# Shaping a minibinder against ribosomal protein uL5

A tyrosine stands on the β-sheet of eukaryotic uL5, a protein of the large ribosomal subunit and the target of this 64-residue helical minibinder. All structures and binding outcomes here come from computation, not from experiment.

Target: MSAKAQNPMRELKIEKLVLNISVGESGDRLTRASKVLEQLSGQTPVHSKARYTVRTFGIRRNEKIAVHVTIRGPKSEEILERGLKVKEYQLRTKNFSETGNFGFGIQEHIDLGIKYDPSIGIYGMDFYVVMGRPGGRVSRRKRCRSTVGNSHKTSKEDTIAWFKQRYDADVLDK

Starting binder: DEDERMDEFNAATLAFKKYFKETDEEYTAFKVKAMSIVEDGDLDPEDMEEEFKKVEEEFLKFVR

The two are predicted to dock like this:
């Protein structure tokens, strides 16, 4: 602990990890992407559907285009750390949102220690980490919303500080 | 309904994928903003689409 040991309100934790593979089409590639997420998470992934036609990709409404899984608990921390090793524990300020969450992508899922399988291929994926605070003031009441003028300063900067300390990591401005 | 929020995220990010390289930091920033919109429980679907359009317009200025 580098700061004063003062505050449950500053004890950030990972609420969930969202893994997403967006292939932009249905069919075999999407099925294979689903297998990657299932092998990694041990959970059955959920398919995402286009809600409307996306002309630039030739995507029709209701076509399944992506697969995601939401992971909670200790497994989320384990998988997150595997992804952070791929990033060499270096993120940029742009990887952190004003609401104190963060995300990054990897180009090849095999870098997570998954065996290469030619029948599946190689897929990139996105990691999105939702942070929260333990304590009595959960977001059931949107009290902080009305005073939110400074919350991005405390939330984003708090998460960056937490990330650096928790993982012995770097956050670069560039 | 939560899965429907991921539908919106994936539709928006795929629409802009062609303007960015996969490791492009601007695309990463776009995706982080898009996911923050998805996680905002106060937005109904129409407000969410409007917020996505604002973010899309912001990032289109950097592409072309």
């Amino acid at each position: 602990m580098s700061a004063k040991a003062q505050n449950p309100m500053r004890e950030l934790k990972i609420e969930k990890l969202v893994l997403n593979i967006s292939v932009g089409e249905s069919g075999d590639r999407l099925t294979r992407a689903s297998k990657v997420l299932e092998q990694l998470s041990g959970q059955t992934p959920v398919h995402s559907k286009a809600r409307y036609t996306v002309r630039t990709f030739g995507i029709r409404r209701n076509e399944k285009i992506a697969v995601h899984v939401t992971i909670r608990g200790p497994k989320s921390e384990e998988i997150l750390e595997r992804g952070l090793k791929v990033k060499e524990y270096q993120l940029r300020t742009k990887n952190f949102s004003e609401t104190g969450n963060f995300g990054f992508g990897i180009q090849e899922h095999i870098d997570l220690g998954i065996k290469y399988d030619p029948s599946i291929g190689i897929y990139g994926m996105d990691f999105y980490v939702v942070m929260g605070r333990p304590g009595g003031r959960v977001s059931r009441r949107k009290r902080c919303r009305s005073t939110v003028g400074n919350s991005h300063k405390t939330s984003k900067e708090d998460t960056i500080a937490w990330f650096k300390q928790r993982y012995d990591a770097d956050v670069l401005d560039k | 309904d939560e899965d429907e929020r991921m539908d919106e995220f994936n539709a928006a990010t795929l629409a802009f994928k062609k303007y960015f390289k996969e490791t492009d930091e601007e695309y990463t920033a776009f995706k982080v903003k898009a996911m923050s919109i998805v996680e905002d429980g106060d937005l109904d679907p129409e407000d969410m689409e409007e917020e996505f359009k604002k973010v899309e317009e912001e990032f289109l200025k950097f592409v072309r």

The binder's first helix runs along target Asn20, Ser48 and Arg51. Its second crosses that tyrosine, Tyr128, between target Arg92 and Lys16. Each step substitutes binder residues in the parent sequence, the best design so far, and is judged against it.

## Along the target's sheet

The first step, p.Ser36Phe, is expected to make little difference. In helix 2, the serine hydrogen-bonds to target Ser97 and Tyr128, whereas the phenylalanine packs against both, plus Asn101 and Phe102. New packing may offset the lost bonds, and the parent sequence stays.

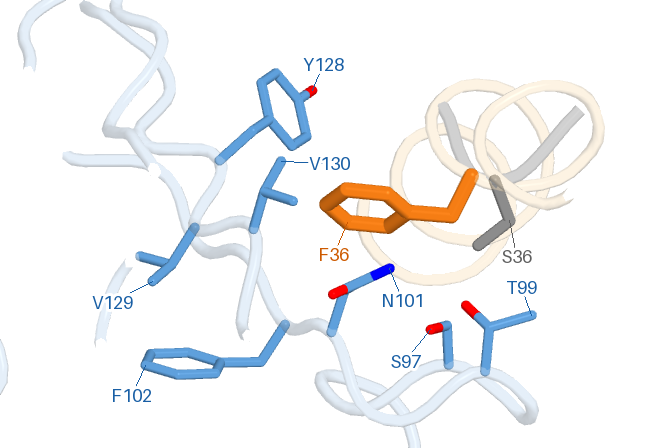
Position 36 in p.Ser36Phe near target Ser97 and Tyr128, with the old side chain gray, the new one orange and target residues blue. Only one of the repeated predictions is pictured each time, with dashes for its possible hydrogen bonds; the text follows the consensus of the predictions, so the two can differ.

With p.Asp3Thr + p.Thr28Ile, predicted binding is again about unchanged. Asp3, early in helix 1, packs on target Val46 and hydrogen-bonds to His68, while threonine only grazes His47. In helix 2, either residue at 28 just brushes target Asn95 and Gly103. Neither substitution is kept.

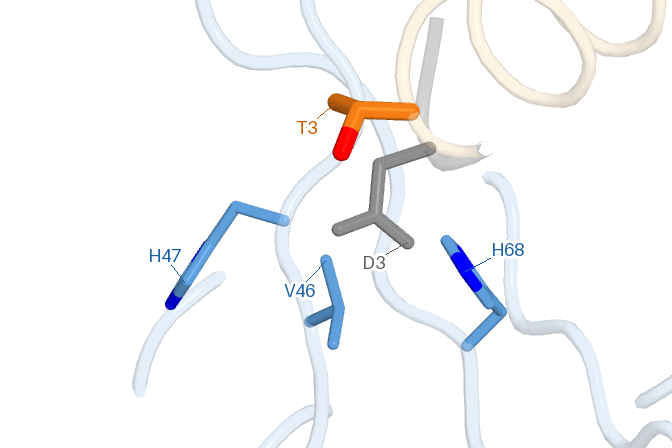
The p.Asp3Thr site beside target Val46, His47 and His68.

## Helix 1 and the loop around target Arg51

The combination p.Glu8Gln + p.Lys17Gln + p.Thr28His is expected to hurt. In the parent sequence, Glu8 forms a salt bridge with target Arg51 and Lys17 rests on Phe57. The variant cannot be placed reliably, so the cause is unclear, and it is dropped.

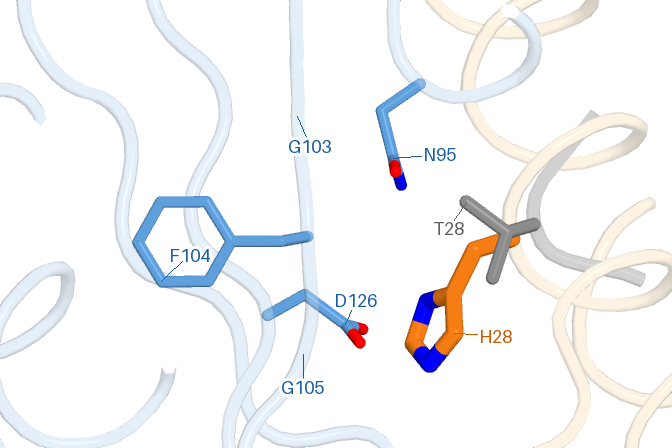
The p.Thr28His site near target Asn95, Gly103 and Asp126.

Next, p.Glu4Asp + p.Phe9Asp + p.Thr23Ser is also expected to hurt. Glu4 and Phe9 hardly reach the target, while Thr23, in the loop after helix 1, packs on target Gln107. No dependable pose emerges. Replacing an aromatic ring with a charge may unsettle the binder's own fold, and the parent sequence stands.

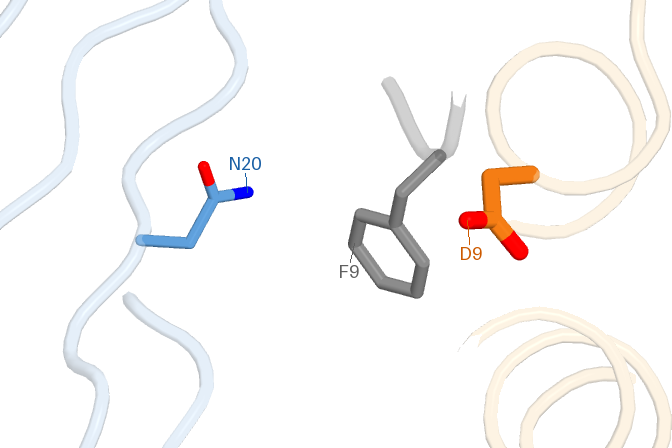
The p.Phe9Asp site near target Asn20, with the variant laid onto the earlier pose.

The pair p.Ala11Met + p.Glu25Asp is expected to help. Ala11 touches only target Tyr52, but the long, flexible methionine also reaches Ala50 and Arg51. At the start of helix 2, Asp25 preserves the salt bridge to target Arg92. Fuller packing is the likelier explanation, though the two are not tested apart. Both enter the parent sequence.

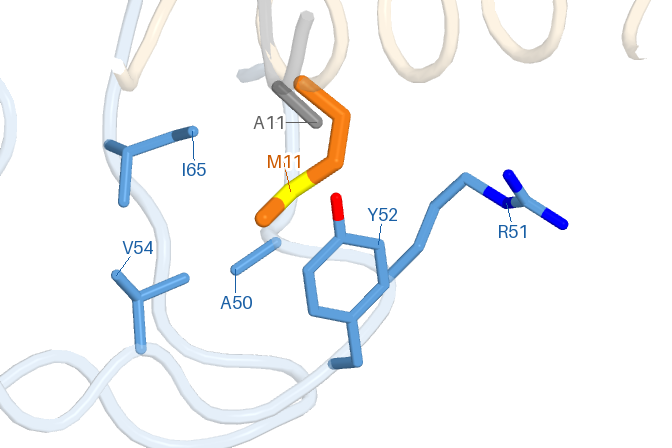
The p.Ala11Met site against target Ala50, Arg51 and Tyr52.

## Helix 2 and the loop before it

Together, p.Phe9Gln + p.Ala15Asp + p.Lys17Arg + p.Glu39Ile are expected to hurt badly. Isoleucine cannot reproduce the salt bridge from Glu39, late in helix 2, to target Lys16, and Asp15 puts a charge near the ring of target Phe57. Either could matter, but the set yields no trustworthy pose and is discarded.

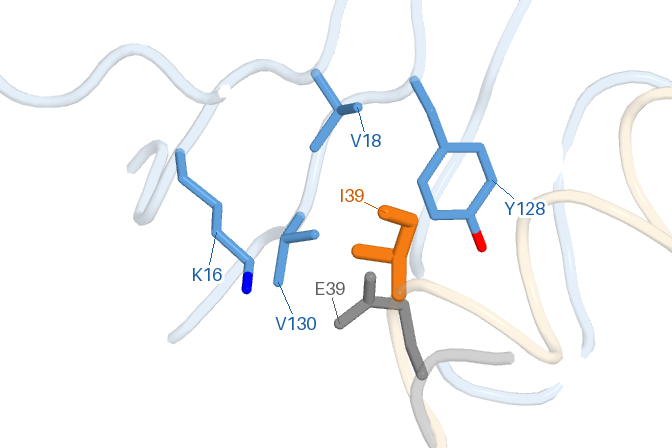
The p.Glu39Ile site near target Lys16, Tyr128 and Val130.

Likewise, p.Lys18Leu + p.Thr23Val is expected to hurt a great deal. Lys18, late in helix 1, skims target Thr56 and Phe57, while Thr23 packs on Ile106 and Gln107. Valine has threonine's shape without its hydroxyl. With the binding mode uncertain, contacts cannot explain so large a loss, and neither substitution stays.

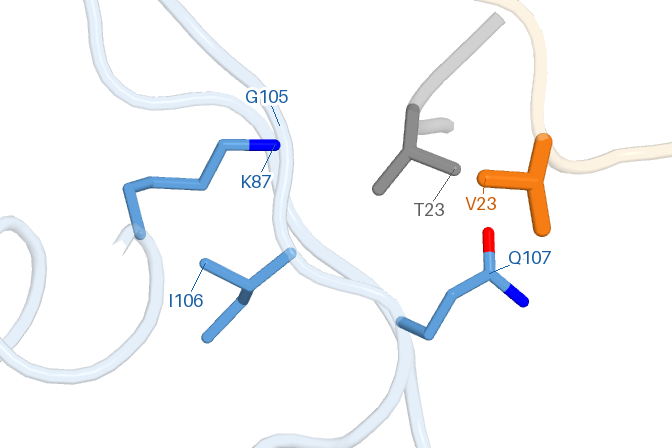
The p.Thr23Val site near target Ile106 and Gln107, with the variant laid onto the earlier pose.

The step p.Met11Tyr + p.Glu22Tyr + p.Thr28Ser + p.Met35Trp is expected to hurt. Tyr11 hydrogen-bonds to the target backbone at Tyr52, Val54 and Ile59, and Trp35 in helix 2 stays on Tyr128 while trading Val18 for Val130. However, the binder shifts: loop position 22 leaves target Gly105 and Gly124, Asp25 stops packing on Arg92, and Glu26 loses its salt bridge to Lys94. The bulky rings may gain locally at the expense of overall fit. The set is dropped.

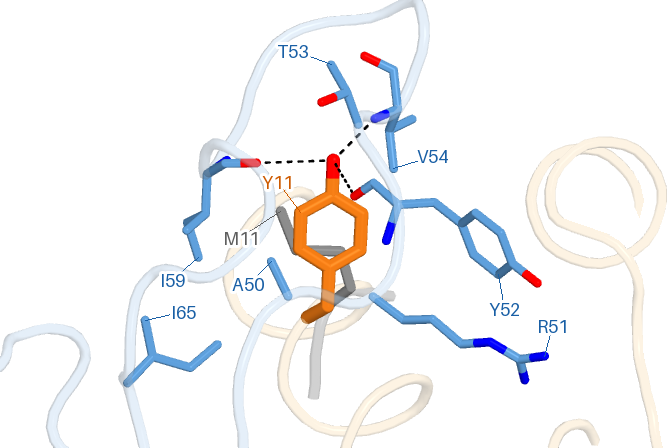
The p.Met11Tyr site among target Tyr52, Val54 and Ile59.

## Helix 1 from end to end

On its own, p.Glu2Tyr is expected to help. Near the binder's N-terminus, Glu2 forms salt bridges with target Lys16 and Arg72, whereas tyrosine only brushes Lys16, Val18, His68 and Thr70. Farther along, binder Lys17 gains a hydrogen bond to the backbone of target Ser22. The helix may settle differently, though the local contacts do not explain the gain. Tyr2 is carried forward.

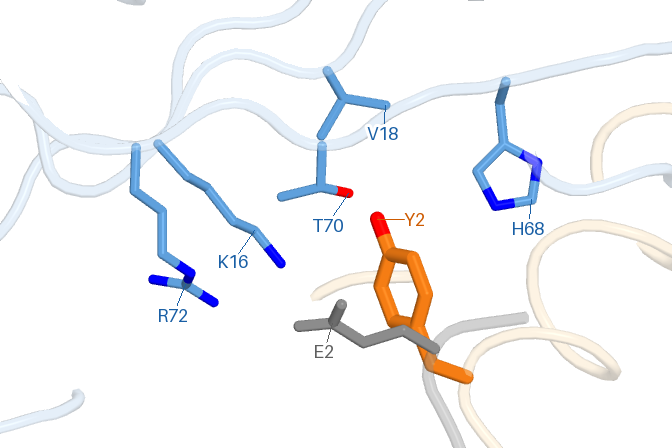
The p.Glu2Tyr site near target Lys16, His68 and Arg72.

For p.Asn10Gln + p.Lys17Arg + p.Thr23Gly + p.Glu39Leu, the change is expected to hurt. The longer Gln10 keeps a hydrogen bond to target Asn20 but swaps the one to Ser48 for Ser22. Arg17 still bonds to the target backbone but packs less, Gly23 nearly lets go of target Gln107, and Leu39 forfeits the Lys16 salt bridge. These losses may add up, and the parent sequence is retained.

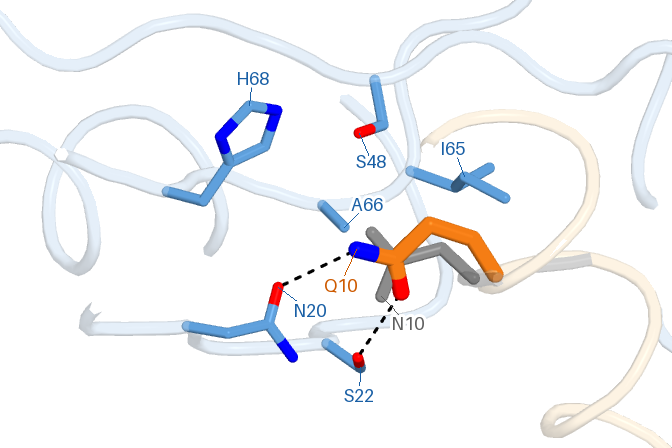
The p.Asn10Gln site among target Asn20, Ser22 and Ser48.

The trio p.Glu8Arg + p.Leu14Ile + p.Gly41Asp is expected to help. Arg8 still packs on target Arg51, now with a like charge, but binder Glu49 picks up a salt bridge to that arginine, perhaps compensating. The branched Ile14 touches target Gly24 and Ile65 where leucine touched Phe57 and Ile59. Loop position 41 makes no lasting contact. All three are kept, with the credit unresolved.

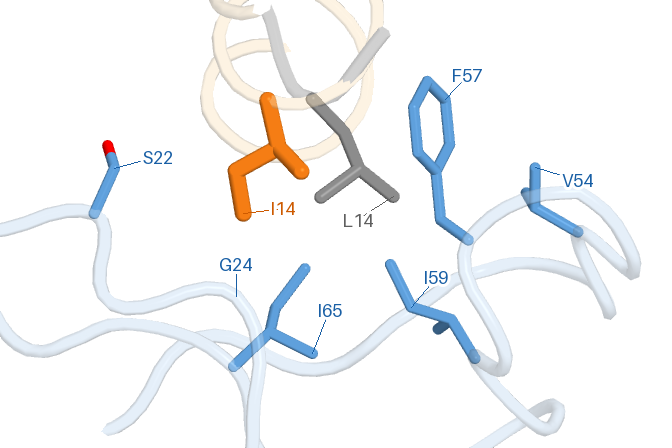
The p.Leu14Ile site among target Gly24, Phe57, Ile59 and Ile65.

## The face around target Tyr128

Combining p.Val32Ala + p.Glu39His is expected to hurt. In mid-helix 2, the smaller alanine holds target Asn95 but loses Ser97 and Gly103. His39 still packs on target Tyr128 and Val130 but has no negative charge for Lys16. Both losses plausibly count, and the pair is rejected.

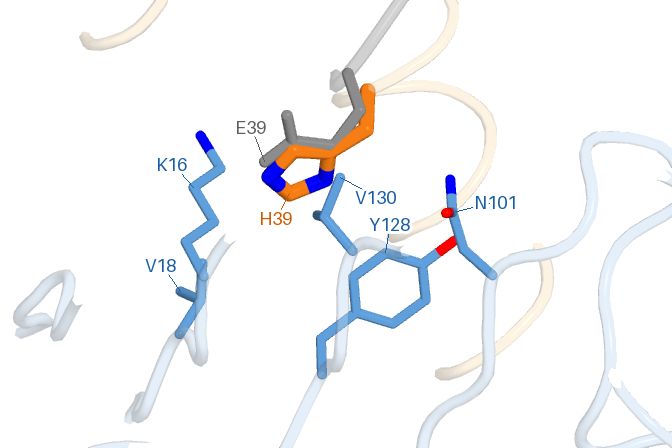
The p.Glu39His site beside target Lys16, Tyr128 and Val130.

The set p.Ala15Met + p.Asp24Asn + p.Met35Asp + p.Asp41Glu is expected to hurt severely. Loop positions 24 and 41 have no steady contacts and Ala15 grazes target Phe57, but Met35 lies on the Tyr128 ring. A carboxylate probably suits that spot poorly, although no reliable pose is available to check. The parent sequence stays.

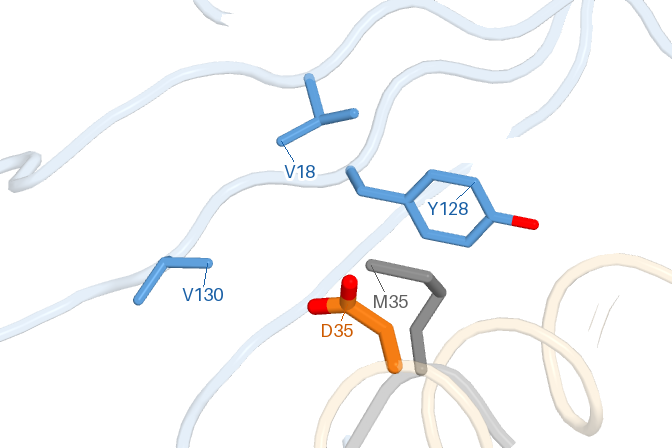
The p.Met35Asp site near target Val18, Tyr128 and Val130.

In the next step, p.Lys31Leu + p.Asp41Glu + p.Leu43Ile + p.Glu57Arg is expected to help. Leu31 in helix 2 gives up lysine's salt bridge to target Asp126 but packs on Gly103 and Phe104 as well as Asp126. A nonpolar side chain may cover this patch better. Loop positions 41 and 43 and helix 3 position 57 stay off the target, though they could act through the fold. All four join the parent sequence.

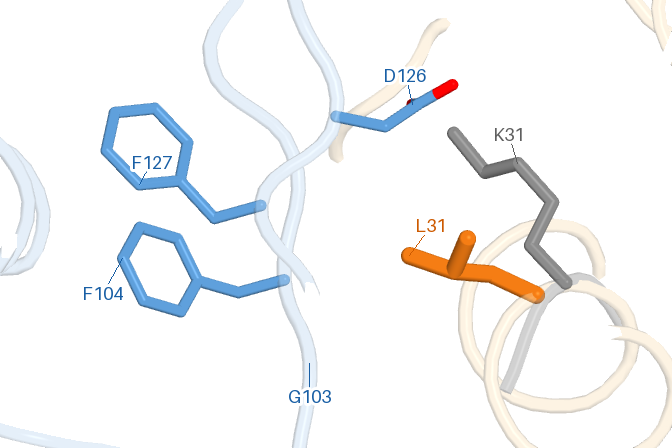
The p.Lys31Leu site against target Gly103, Phe104 and Asp126.

Applied together, p.Lys18Met + p.Thr23Ser + p.Ser36Phe + p.Asp42Gln are expected to hurt greatly. Met18 and Ser23 preserve contacts with target Phe57 and Gln107, and Gln42 reaches Lys142. Phe36, however, trades the hydrogen bond to target Tyr128 for packing on Thr99, and binder Thr13, Ile14 and Lys17 lose contacts with target Ser22. Since Phe36 alone was neutral earlier, context probably matters. None is kept.

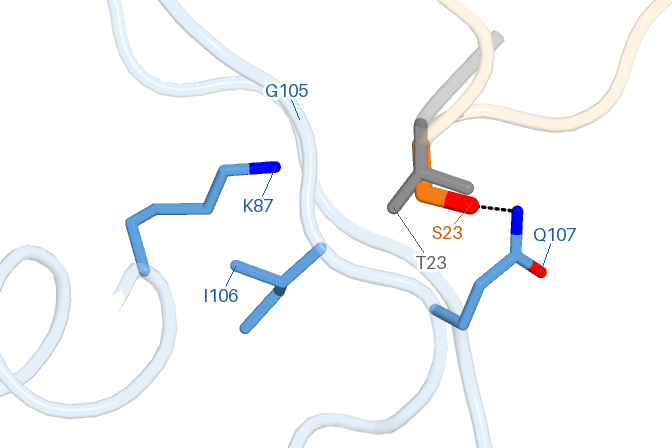
The p.Thr23Ser site near target Ile106 and Gln107.

The combination p.Phe16Tyr + p.Lys17Arg + p.Ser36Phe is expected to hurt heavily. In helix 1, Phe16 has no steady target contact, while Lys17 bonds to target Ser22; Ser36 bonds to Tyr128. The variant finds no convincing pose, leaving the cause open, and is set aside.

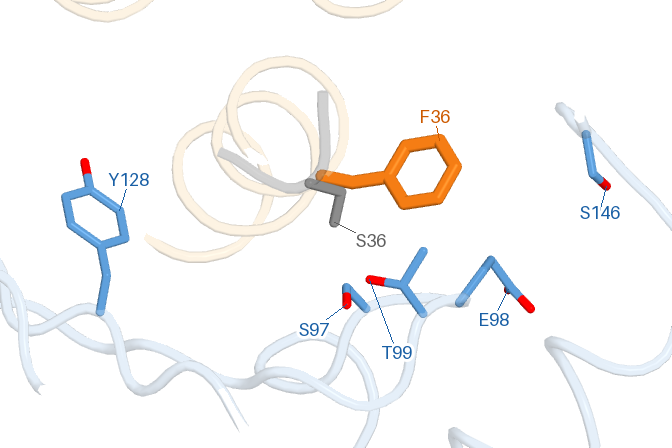
The p.Ser36Phe site near target Ser97, Thr99 and Tyr128.

## The whole interface

The best design is the one that introduces Leu31, and it is predicted to bind far better than the start, with a confidently modelled interface. It carries p.Glu2Tyr + p.Glu8Arg + p.Ala11Met + p.Leu14Ile + p.Glu25Asp + p.Lys31Leu + p.Gly41Glu + p.Leu43Ile + p.Glu57Arg.

Final binder: DYDERMDRFNMATIAFKKYFKETDDEYTAFLVKAMSIVEDEDIDPEDMEEEFKKVEREFLKFVR

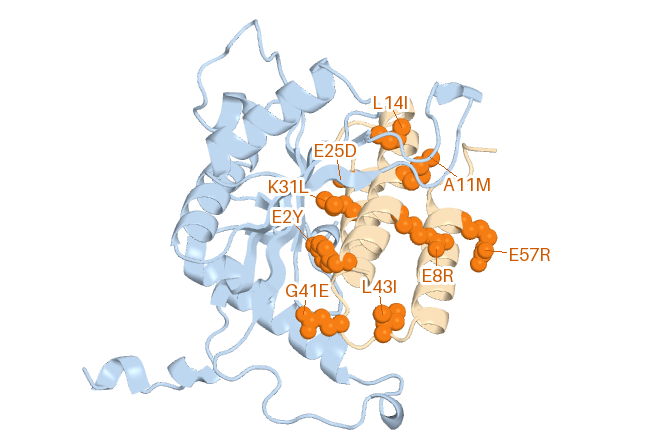
The final complex, with the target pale blue, the binder pale orange and side chains that differ from the start as orange spheres.

The predictions favor medium-sized nonpolar side chains at the binder's packing positions: Met11 on target Ala50 and Tyr52, Ile14 by Gly24 and Ile59, Leu31 over Gly103 and Phe104, Val32 by Asn95 and Ser97, and Met35 on Tyr128. Around these, they favor binder Asn10, Lys17, Thr23 and Ser36 hydrogen-bonding to target Asn20 and Ser48, Ser22, Gln107 and Tyr128, respectively. Acids at binder positions 25 and 39 pair with target Arg92 and Lys16, while the starting salt bridges at 8 and 31 appear dispensable.

The predictions disfavor variants that replace binder Phe9, Lys17, Thr23 or Glu39, shrink Val32, put a charge at 35, or add large rings at 11, 22 and 35 together. Because those substitutions come in groups, each is a caution rather than an isolated effect.